The target was a carrier domain-containing protein from Gammaproteobacteria.

Target sequence: MDSVDAVRDFIKSLLELKGESSDVSDTEPLLPAGLIDSMDVVQTVLFLEENFGVDFSVRPFTPDDFESIESISRLASLEQWRI

Starting nanobody (VHH), numbered sequentially along the chain: QVQLVESGGGPVEAGGSLRLSCAASGRTFSIKLMAWFRQAPGKEREFLSVLNVKVGLASIADSVKGRFTMSRDPAKITVYLQMNGLKPEDTAVYYCAATNAAFLSYLNLQGSMDDWGQGTQVTVSS

Backbone model:
């Protein structure tokens, strides 16, 4: 499974559930542009933990990690190195 | 299976501050999120804040942003609601809630919660 594809689908579904346009590119600013907010970050952290096994209690993140779909996808791909 | 006990409520003068606590017990390792809600007489229960208990990441409802903050004790499953600049309209029963859900319904945040405390009364006098 491609982490970028999974993150893209998740972010687009969040935007659609909020009644907003989901027409976003993978590099388009999200958190800095206000397209997602702190509640969306909480939801995205849960998504990454549940679907990619990321443990954010030992791997901190910053607001820059939520810049775009690409940035968020890099957080997801870190847990794909289990073999 | 999870028991939630709120404390720290009571009477307070307008402009004052209170800190509410919610201690969780039972099967607490399964909790992913904890939240605060409130219910004023004759009104629906209002969402105030949610926190990821593992990470400490919180989100605060716009209606109380800048006055209320949510935090946790990293050593135990206890969350706090710090309430500053209290107004008579903040008078309500304040509820702690918890969930093992991996996704919250934005249209029904209350329905996403699995466990609820009994509530603690906050009364703000003018």
């Amino acid at each position: 499974m491609d982490s970028v594809d999974a993150v893209r689908d998740f972010i687009k579904s969040l935007l659609e559930l909020k009644g907003e346009s989901s027409d976003v590119s993978d590099t388009e600013p999200l958190l800095p542009a206000g397209l997602i907010d702190s509640m969306d970050v909480v939801q995205t952290v849960l998504f990454l933990e549940e679907n990619f096994g990321v443990d954010f209690s030992v791997r901190p993140f910053t607001p820059d990690d939520f810049e775009s779909i690409e940035s968020i996808s890099r957080l997801a791909s870190l847990e794909q190195w289990r073999i | 299976q999870v028991q939630l006990v709120e404390s720290g409520g009571g009477p307070v003068e307008a402009g004052g501050s209170l800190r509410l606590s919610c201690a969780a017990s039972g099967r607490t390792f399964s909790i992913k999120l904890m939240a605060w809600f409130r219910q004023a007489p004759g009104k629906e229960r209002e969402f105030l804040s949610v926190l990821n208990v593992k990470v400490g990441l919180a989100s605060i409802a716009d209606s109380v942003k800048g006055r209320f903050t949510m935090s946790r004790d990293p050593a135990k499953i206890t969350v706090y609601l710090q309430m500053n600049g209290l107004k008579p309209e903040d008078t309500a029963v304040y509820y702690c809630a918890a969930t093992n859900a991996a996704f919250l319904s934005y249209l029904n945040l209350q329905g996403s919660m699995d466990d609820w405390g009994q509530g603690t009364q906050v009364t703000v006098s003018s």

Every structure and binding outcome described here was predicted by computation, and none was measured.

The first candidate combined L33M in CDR1 with A102I in CDR3. In the starting design, the initial parent, L33 rested against target L46 and A102 against target E50. The pair was predicted to bind worse and was dropped. M33 touched target V42 in place of L46, while I102 reached nothing beyond E50. Leaving L46 may have been the cost, though the two edits were not tested apart.

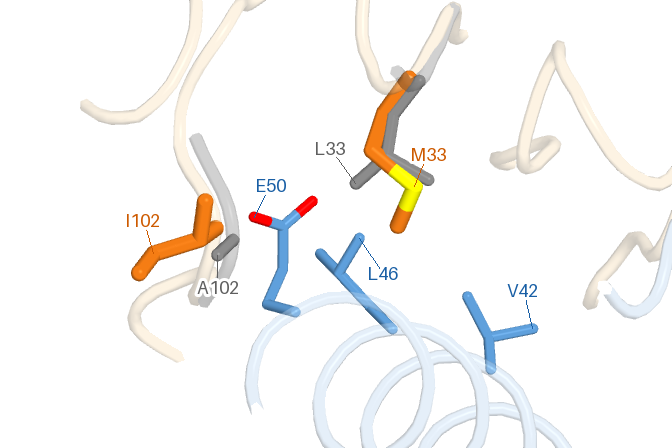
A102I and L33M, with old side chains in gray, new ones in orange, and target V42, L46 and E50 in blue. Only one of the repeated predictions is pictured each time, with dashes for its possible hydrogen bonds; a bond that most other predictions lack is treated as absent in the text.

Candidate 2 carried K32R and Y106R. In CDR1, K32 touched target L46 and formed a salt bridge with E50. In CDR3, Y106 lay against target L14, K18, M39, D40 and Q43 and hydrogen-bonded to D40. Predicted binding was essentially unchanged, so the parent stayed. R32 reproduced the lysine's contacts. R106 formed salt bridges with target D37 and D40, but gave up L14 and Q43 and sat near the positive K18. Binder F103 also lost target F10. The new ion pairs may have been offset by repulsion and lost packing.

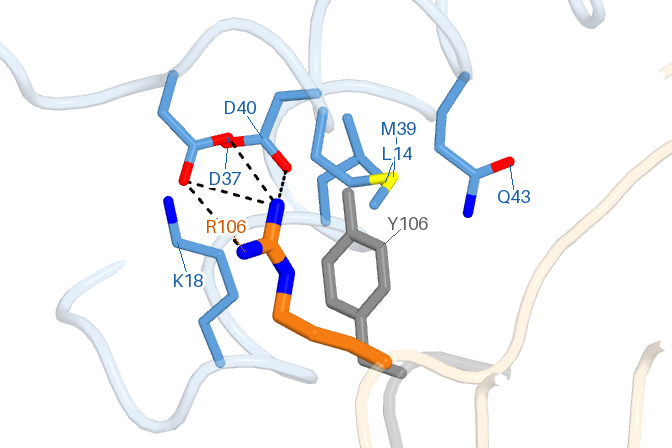
Y106R with target L14, K18, D37, M39, D40 and Q43.

Candidate 3 made a single CDR2 edit, N52M, at a residue that only grazed target V45, L46 and E49. It came out ahead in the prediction and became the parent. M52 settled against target V42, V45 and L46. A longer, nonpolar side chain probably covered this hydrophobic helix face better than the short amide had.

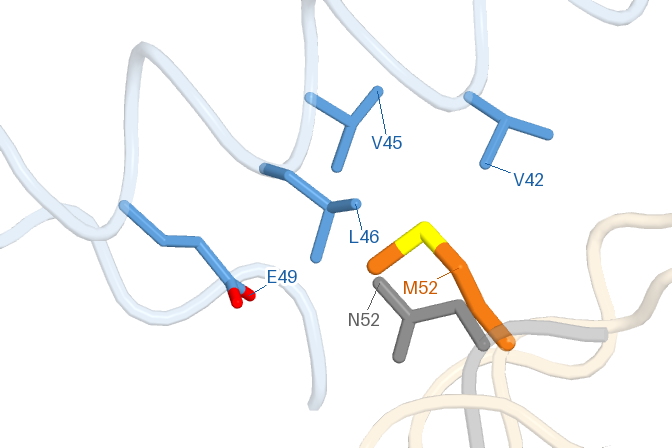
N52M beside target V42, V45, L46 and E49.

Candidate 4 joined three CDR2 edits, K54Y, L57F and S59N, with Y106N. K54 had paired with target D55 and touched S57, and L57 had covered target V41, V42 and F61. S59 had hydrogen-bonded to target S38 and the M39 backbone, and Y106 to target D40. Predicted affinity fell sharply. Y54 lost the salt bridge, F57 added target S38, and N59 lost the backbone bond. N106 had only a hydrogen bond to target Q43 in place of the tyrosine's broad packing. Binder K32 also switched from target E50 to E49. With so much disturbed, no single edit could be blamed.

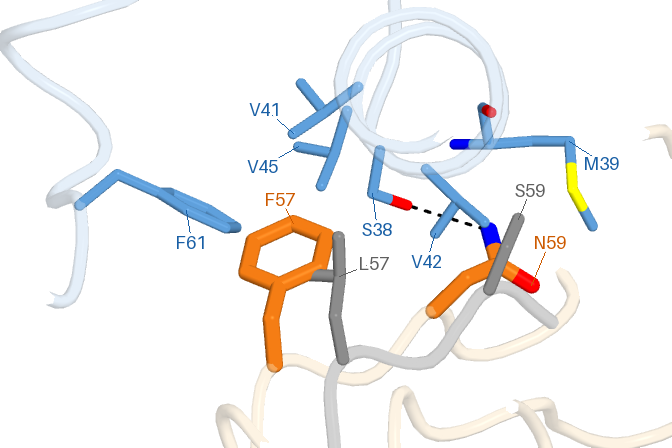
L57F and S59N with target S38, M39, V41, V42, V45 and F61.

Candidate 5 brought together K32R, L33V, M52H and V53W. In the parent, K32 paired with target E50, L33 touched target L46, M52 covered target V42, V45 and L46, and V53 had no stable partner. Predicted binding improved, and all four edits were carried forward. H52 kept target V45 and L46 and hydrogen-bonded to E49, suggesting that a polar ring suited this border between hydrophobic and acidic surface. R32 retained the salt bridge and joined binder V33 and L104 on target L46, while W53 made no steady contact. The new bond and fuller cover of L46 were plausible contributors, but neither was isolated.

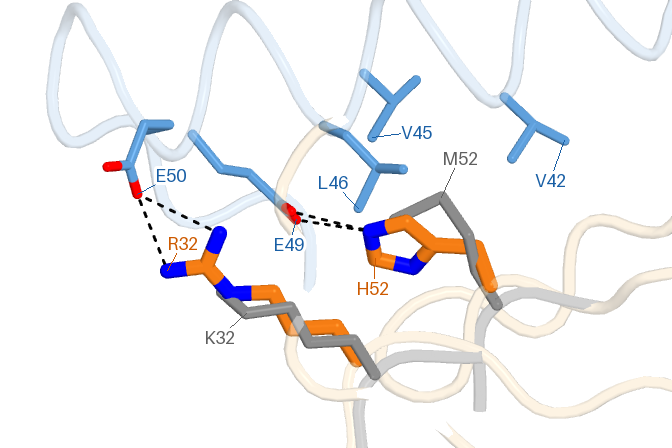
M52H and K32R near target V42, V45, L46, E49 and E50.

In candidate 6 the edits were V55A in CDR2 and A101D in CDR3. V55 had leaned on target F56 and F61, whereas A101 only brushed target L46. The prediction came out about level, and the parent was retained. A55 still met both rings, and D101 remained at the margin. Binder K54 lost its salt bridge to target D55, and binder L57 lost target V41 and V42. The contacts did not explain why these losses cost so little.

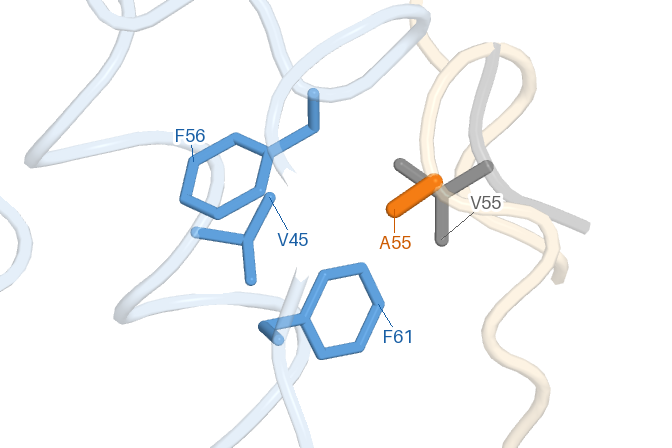
V55A with target V45, F56 and F61.

Candidate 7 comprised V50E, L57F, S59N and Y106A. V50, in CDR2, had touched target M39, and L57 target V41 and V42. S59 and Y106 had supplied hydrogen bonds along target S38 to D40. The result was a large predicted loss, with no reliable model of the complex. A charge beside the hydrophobic methionine and removal of the tyrosine ring were both possible causes, although there were no new contacts to check.

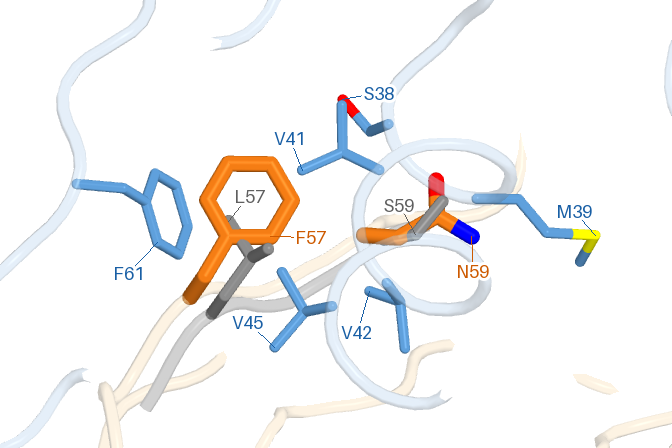
L57F and S59N alongside target S38, M39, V41, V42, V45 and F61.

V55I, L57A, L104V and Y106L made up candidate 8. V55 had contacted target F56 and F61, and L57 target V41 and V42. In CDR3, L104 had touched target M39 and L46 and bonded through its backbone to Q43, while Y106 had spanned target L14, K18, M39, D40 and Q43. This candidate was predicted to bind far worse and could not be placed with confidence. Three side chains had shrunk and the tyrosine hydroxyl was gone, so hydrophobic character alone was perhaps insufficient without the original reach and shape.

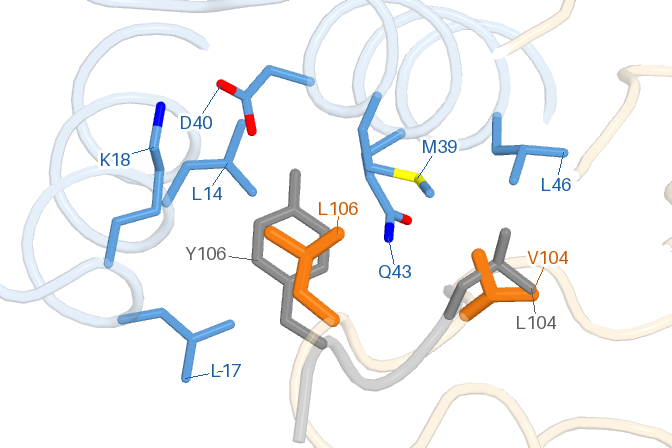
Y106L and L104V among target L14, K18, M39, D40, Q43 and L46.

Candidate 9 paired V55S with L57I, where V55 had touched target F56 and F61, and L57 target V41 and V42. Predicted affinity rose, making this the new parent. S55 kept both aromatic neighbors, and I57 contacted target V41, F61 and F66. Binder H52 and K54 gained target F56, and binder framework residue F47 gained target M39, although binder L104 left that methionine. A smaller residue at 55 and a differently branched one at 57 may together have let CDR2 fit the aromatic patch more closely.

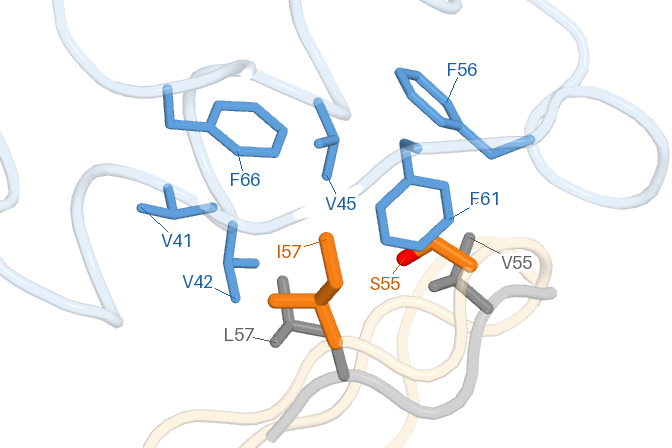
L57I and V55S with target V41, V42, V45, F56, F61 and F66.

Candidate 10 introduced V33Y, K54T, A102F and F103S. V33 had touched target L46, and A102 target E50. K54 had lain along target F56 and S57, with a backbone-to-backbone hydrogen bond to S57, and F103 had nestled against target F10, L14 and Q43. It came out far behind in the prediction, and no dependable binding arrangement emerged. Serine probably could not cover the hydrophobic patch under F103, and the two added rings may have crowded the interface, but these effects could not be separated.

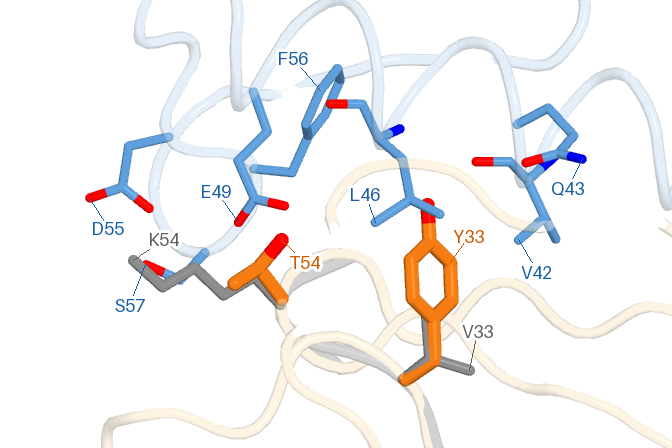
K54T and V33Y, laid onto the parent's pose, with target V42, Q43, L46, E49, D55, F56 and S57.

Candidate 11 was L104Q alone. The leucine had packed against target L46 while its backbone hydrogen-bonded to target Q43. Predicted binding was greatly reduced. Q104 kept neither interaction and only skimmed Q43. The effects spread: binder F103 lost target L14, binder I57 lost target F66, and binder K54 lost its backbone bond. A nonpolar side chain of leucine's shape seemed to help seat both CDR3 and CDR2.

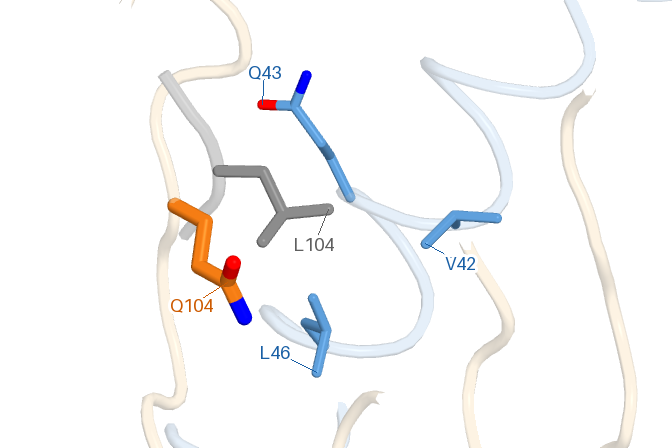
L104Q beside target V42, Q43 and L46.

Candidate 12 contained R32N and K54M. R32 had held target L46 and E50, and K54 target F56 and S57. Predicted affinity fell. N32 had no salt bridge and scarcely reached L46, while M54 made only glancing contacts and lacked the backbone bond. Binder F103 also lost target F10. Removing two positive charges probably weakened the match to this acidic side of the target.

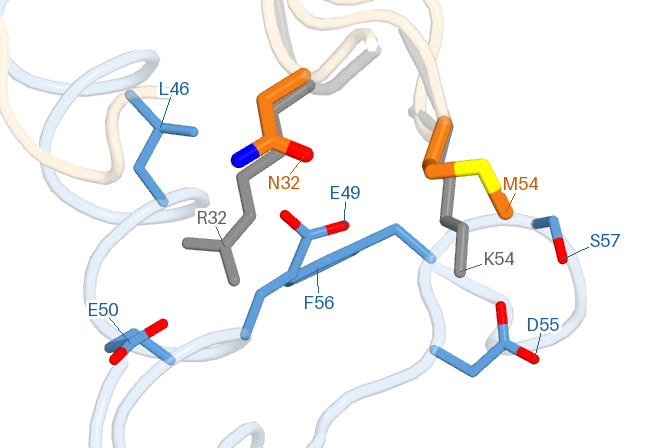
K54M and R32N with target L46, E49, E50, D55, F56 and S57.

For candidate 13 the edits were R32Y, A101P, F103L and L104G. R32 had paired with target E50, A101 had grazed target L46, F103 had covered target F10, L14 and Q43, and L104 had engaged target Q43 and L46. A large predicted loss followed, and the binder's placement was too uncertain to assign contacts. The edits removed a charge and hydrophobic bulk, and proline and glycine may also have reshaped CDR3.

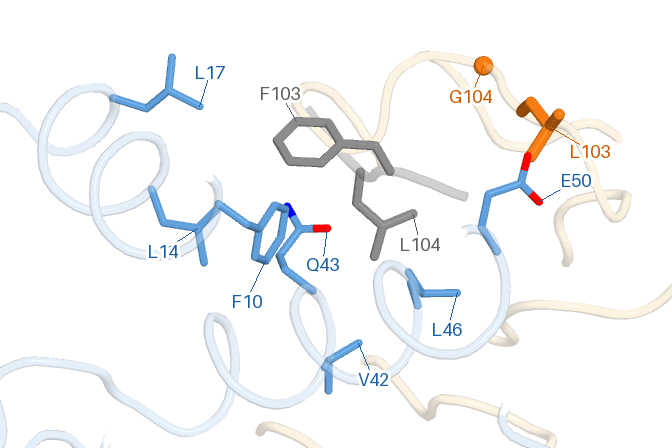
F103L and L104G, laid onto the parent's pose, with target F10, L14, L17, Q43 and L46.

Candidate 14 held one edit, V50R, at a valine that rested on target M39. It was predicted to bind much worse. R50 nevertheless touched target M39 and V42 and hydrogen-bonded to Q43 and the M39 backbone. Farther along CDR2, binder K54 lost its packing on target F56 and S57 and its backbone bond. Accommodating the long, charged side chain may have displaced the loop, at a cost that the new hydrogen bonds did not repay.

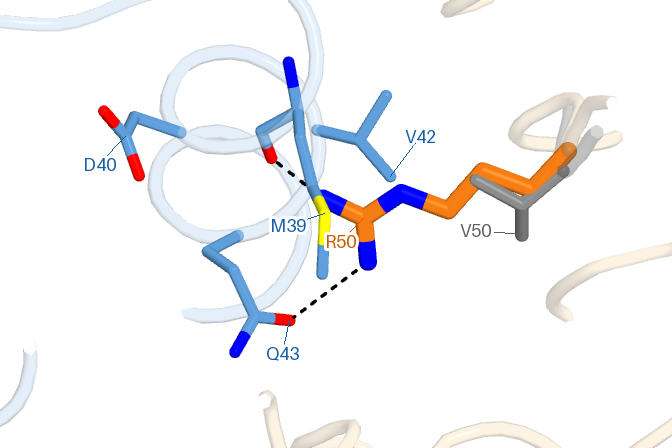
V50R near target M39, D40, V42 and Q43.

Candidate 15 combined the reversions S55V and I57L with F103V and Y106R. S55 and I57 had together covered target V41, F56, F61 and F66. F103 had touched target F10, L14 and Q43, and Y106 had bonded to target D40 amid broad packing. This set came out behind in the prediction. V55 kept both rings, but L57 reached only target V41 and V42, and V103 merely brushed target Q43. R106 again formed salt bridges with target D37 and D40, which apparently did not make up for thinner packing in both loops.

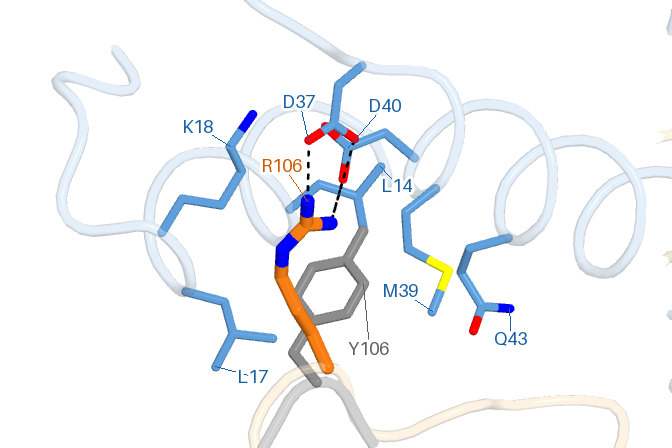
Y106R among target L14, L17, K18, D37, M39, D40 and Q43.

Candidate 16 carried S55L and S59N. S55 had touched target F56 and F61, and S59 had hydrogen-bonded to target S38 and the M39 backbone. Predicted affinity dropped steeply. L55 added target V45, but binder H52 and K54 both left target F56, and K54 lost its backbone bond. N59 kept the bond to S38 and, as in candidate 4, missed the M39 backbone. Extra bulk at either position may have spoiled the close fit of CDR2.

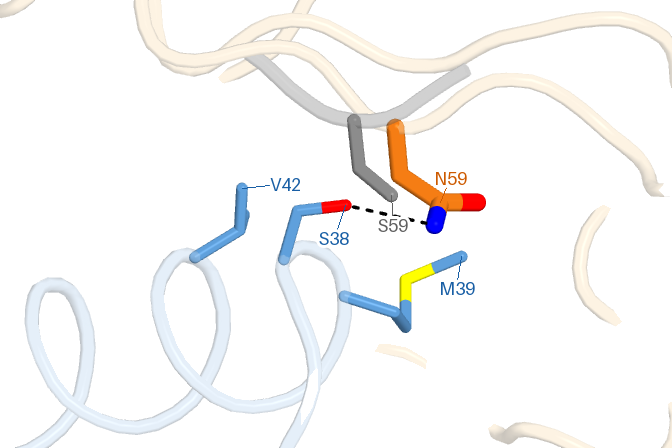
S59N with target S38, M39 and V42.

S55F and A101L formed candidate 17. S55 had sat against target F56 and F61, and A101 at the fringe of target L46. Predicted binding was reduced, and the parent stood. F55 spread over target V45, E49, D55 and F56 but left F61, while L101 remained peripheral. Binder H52 and K54 again lost target F56, consistent with a large residue at 55 making contacts at its neighbors' expense.

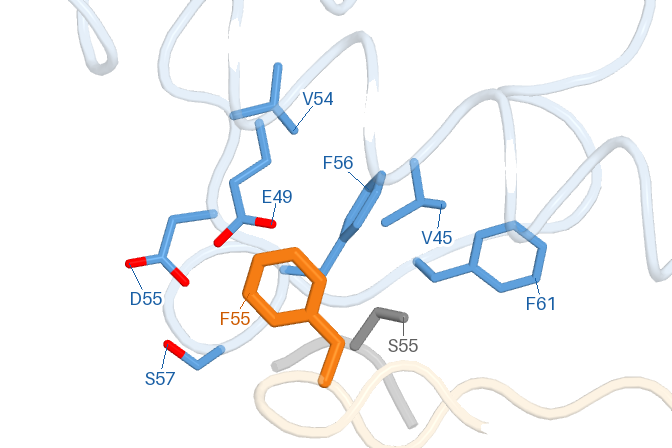
S55F beside target V45, E49, D55, F56 and F61.

The best design overall was candidate 9, which carried K32R, L33V, N52H, V53W, V55S and L57I relative to the start. It was predicted to bind far better than the starting nanobody, with a confidently modelled interface.

Final sequence: QVQLVESGGGPVEAGGSLRLSCAASGRTFSIRVMAWFRQAPGKEREFLSVLHWKSGIASIADSVKGRFTMSRDPAKITVYLQMNGLKPEDTAVYYCAATNAAFLSYLNLQGSMDDWGQGTQVTVSS

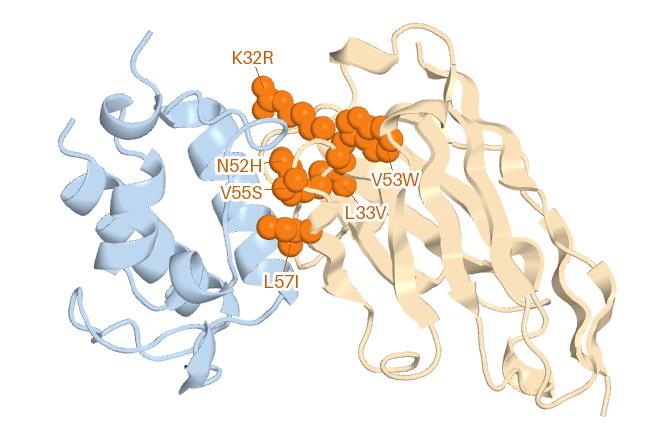
The whole final complex, with the target in pale blue, the binder in pale orange and side chains that differ from the start as orange spheres.

Taken together, the predictions favored a CDR3 with large hydrophobic side chains: F103 on target F10 and L14, L104 on target L46 with its backbone bonded to Q43, and Y106 packing broadly while bonding to target D40. Only the case for leucine at 104 rested on a single edit. Arginine at 106 appeared tolerable alongside K32R, but brought no predicted gain.

In CDR2, they favored a residue at 52 that covered target V45 and L46, either methionine or histidine, which also bonded to E49. A small residue at 55 with isoleucine at 57 suited target F56, F61 and F66, while binder K54 and S59 bonded to the target backbone. Target M39 was best met by a compact, nonpolar residue at 50, alongside binder F47 and L109. In CDR1, a long positive side chain at 32 matched target E50, and valine at 33 helped cover target L46.

The predictions argued against glutamine at 104 and arginine at 50. Less directly, since these edits came in combinations, they disfavored bulk at 55, asparagine at 59, smaller residues at 103 and 106, and removal of the positive charges at 32 and 54. Added contacts at one position brought no predicted gain when they came with CDR2 losing its hold on target F56.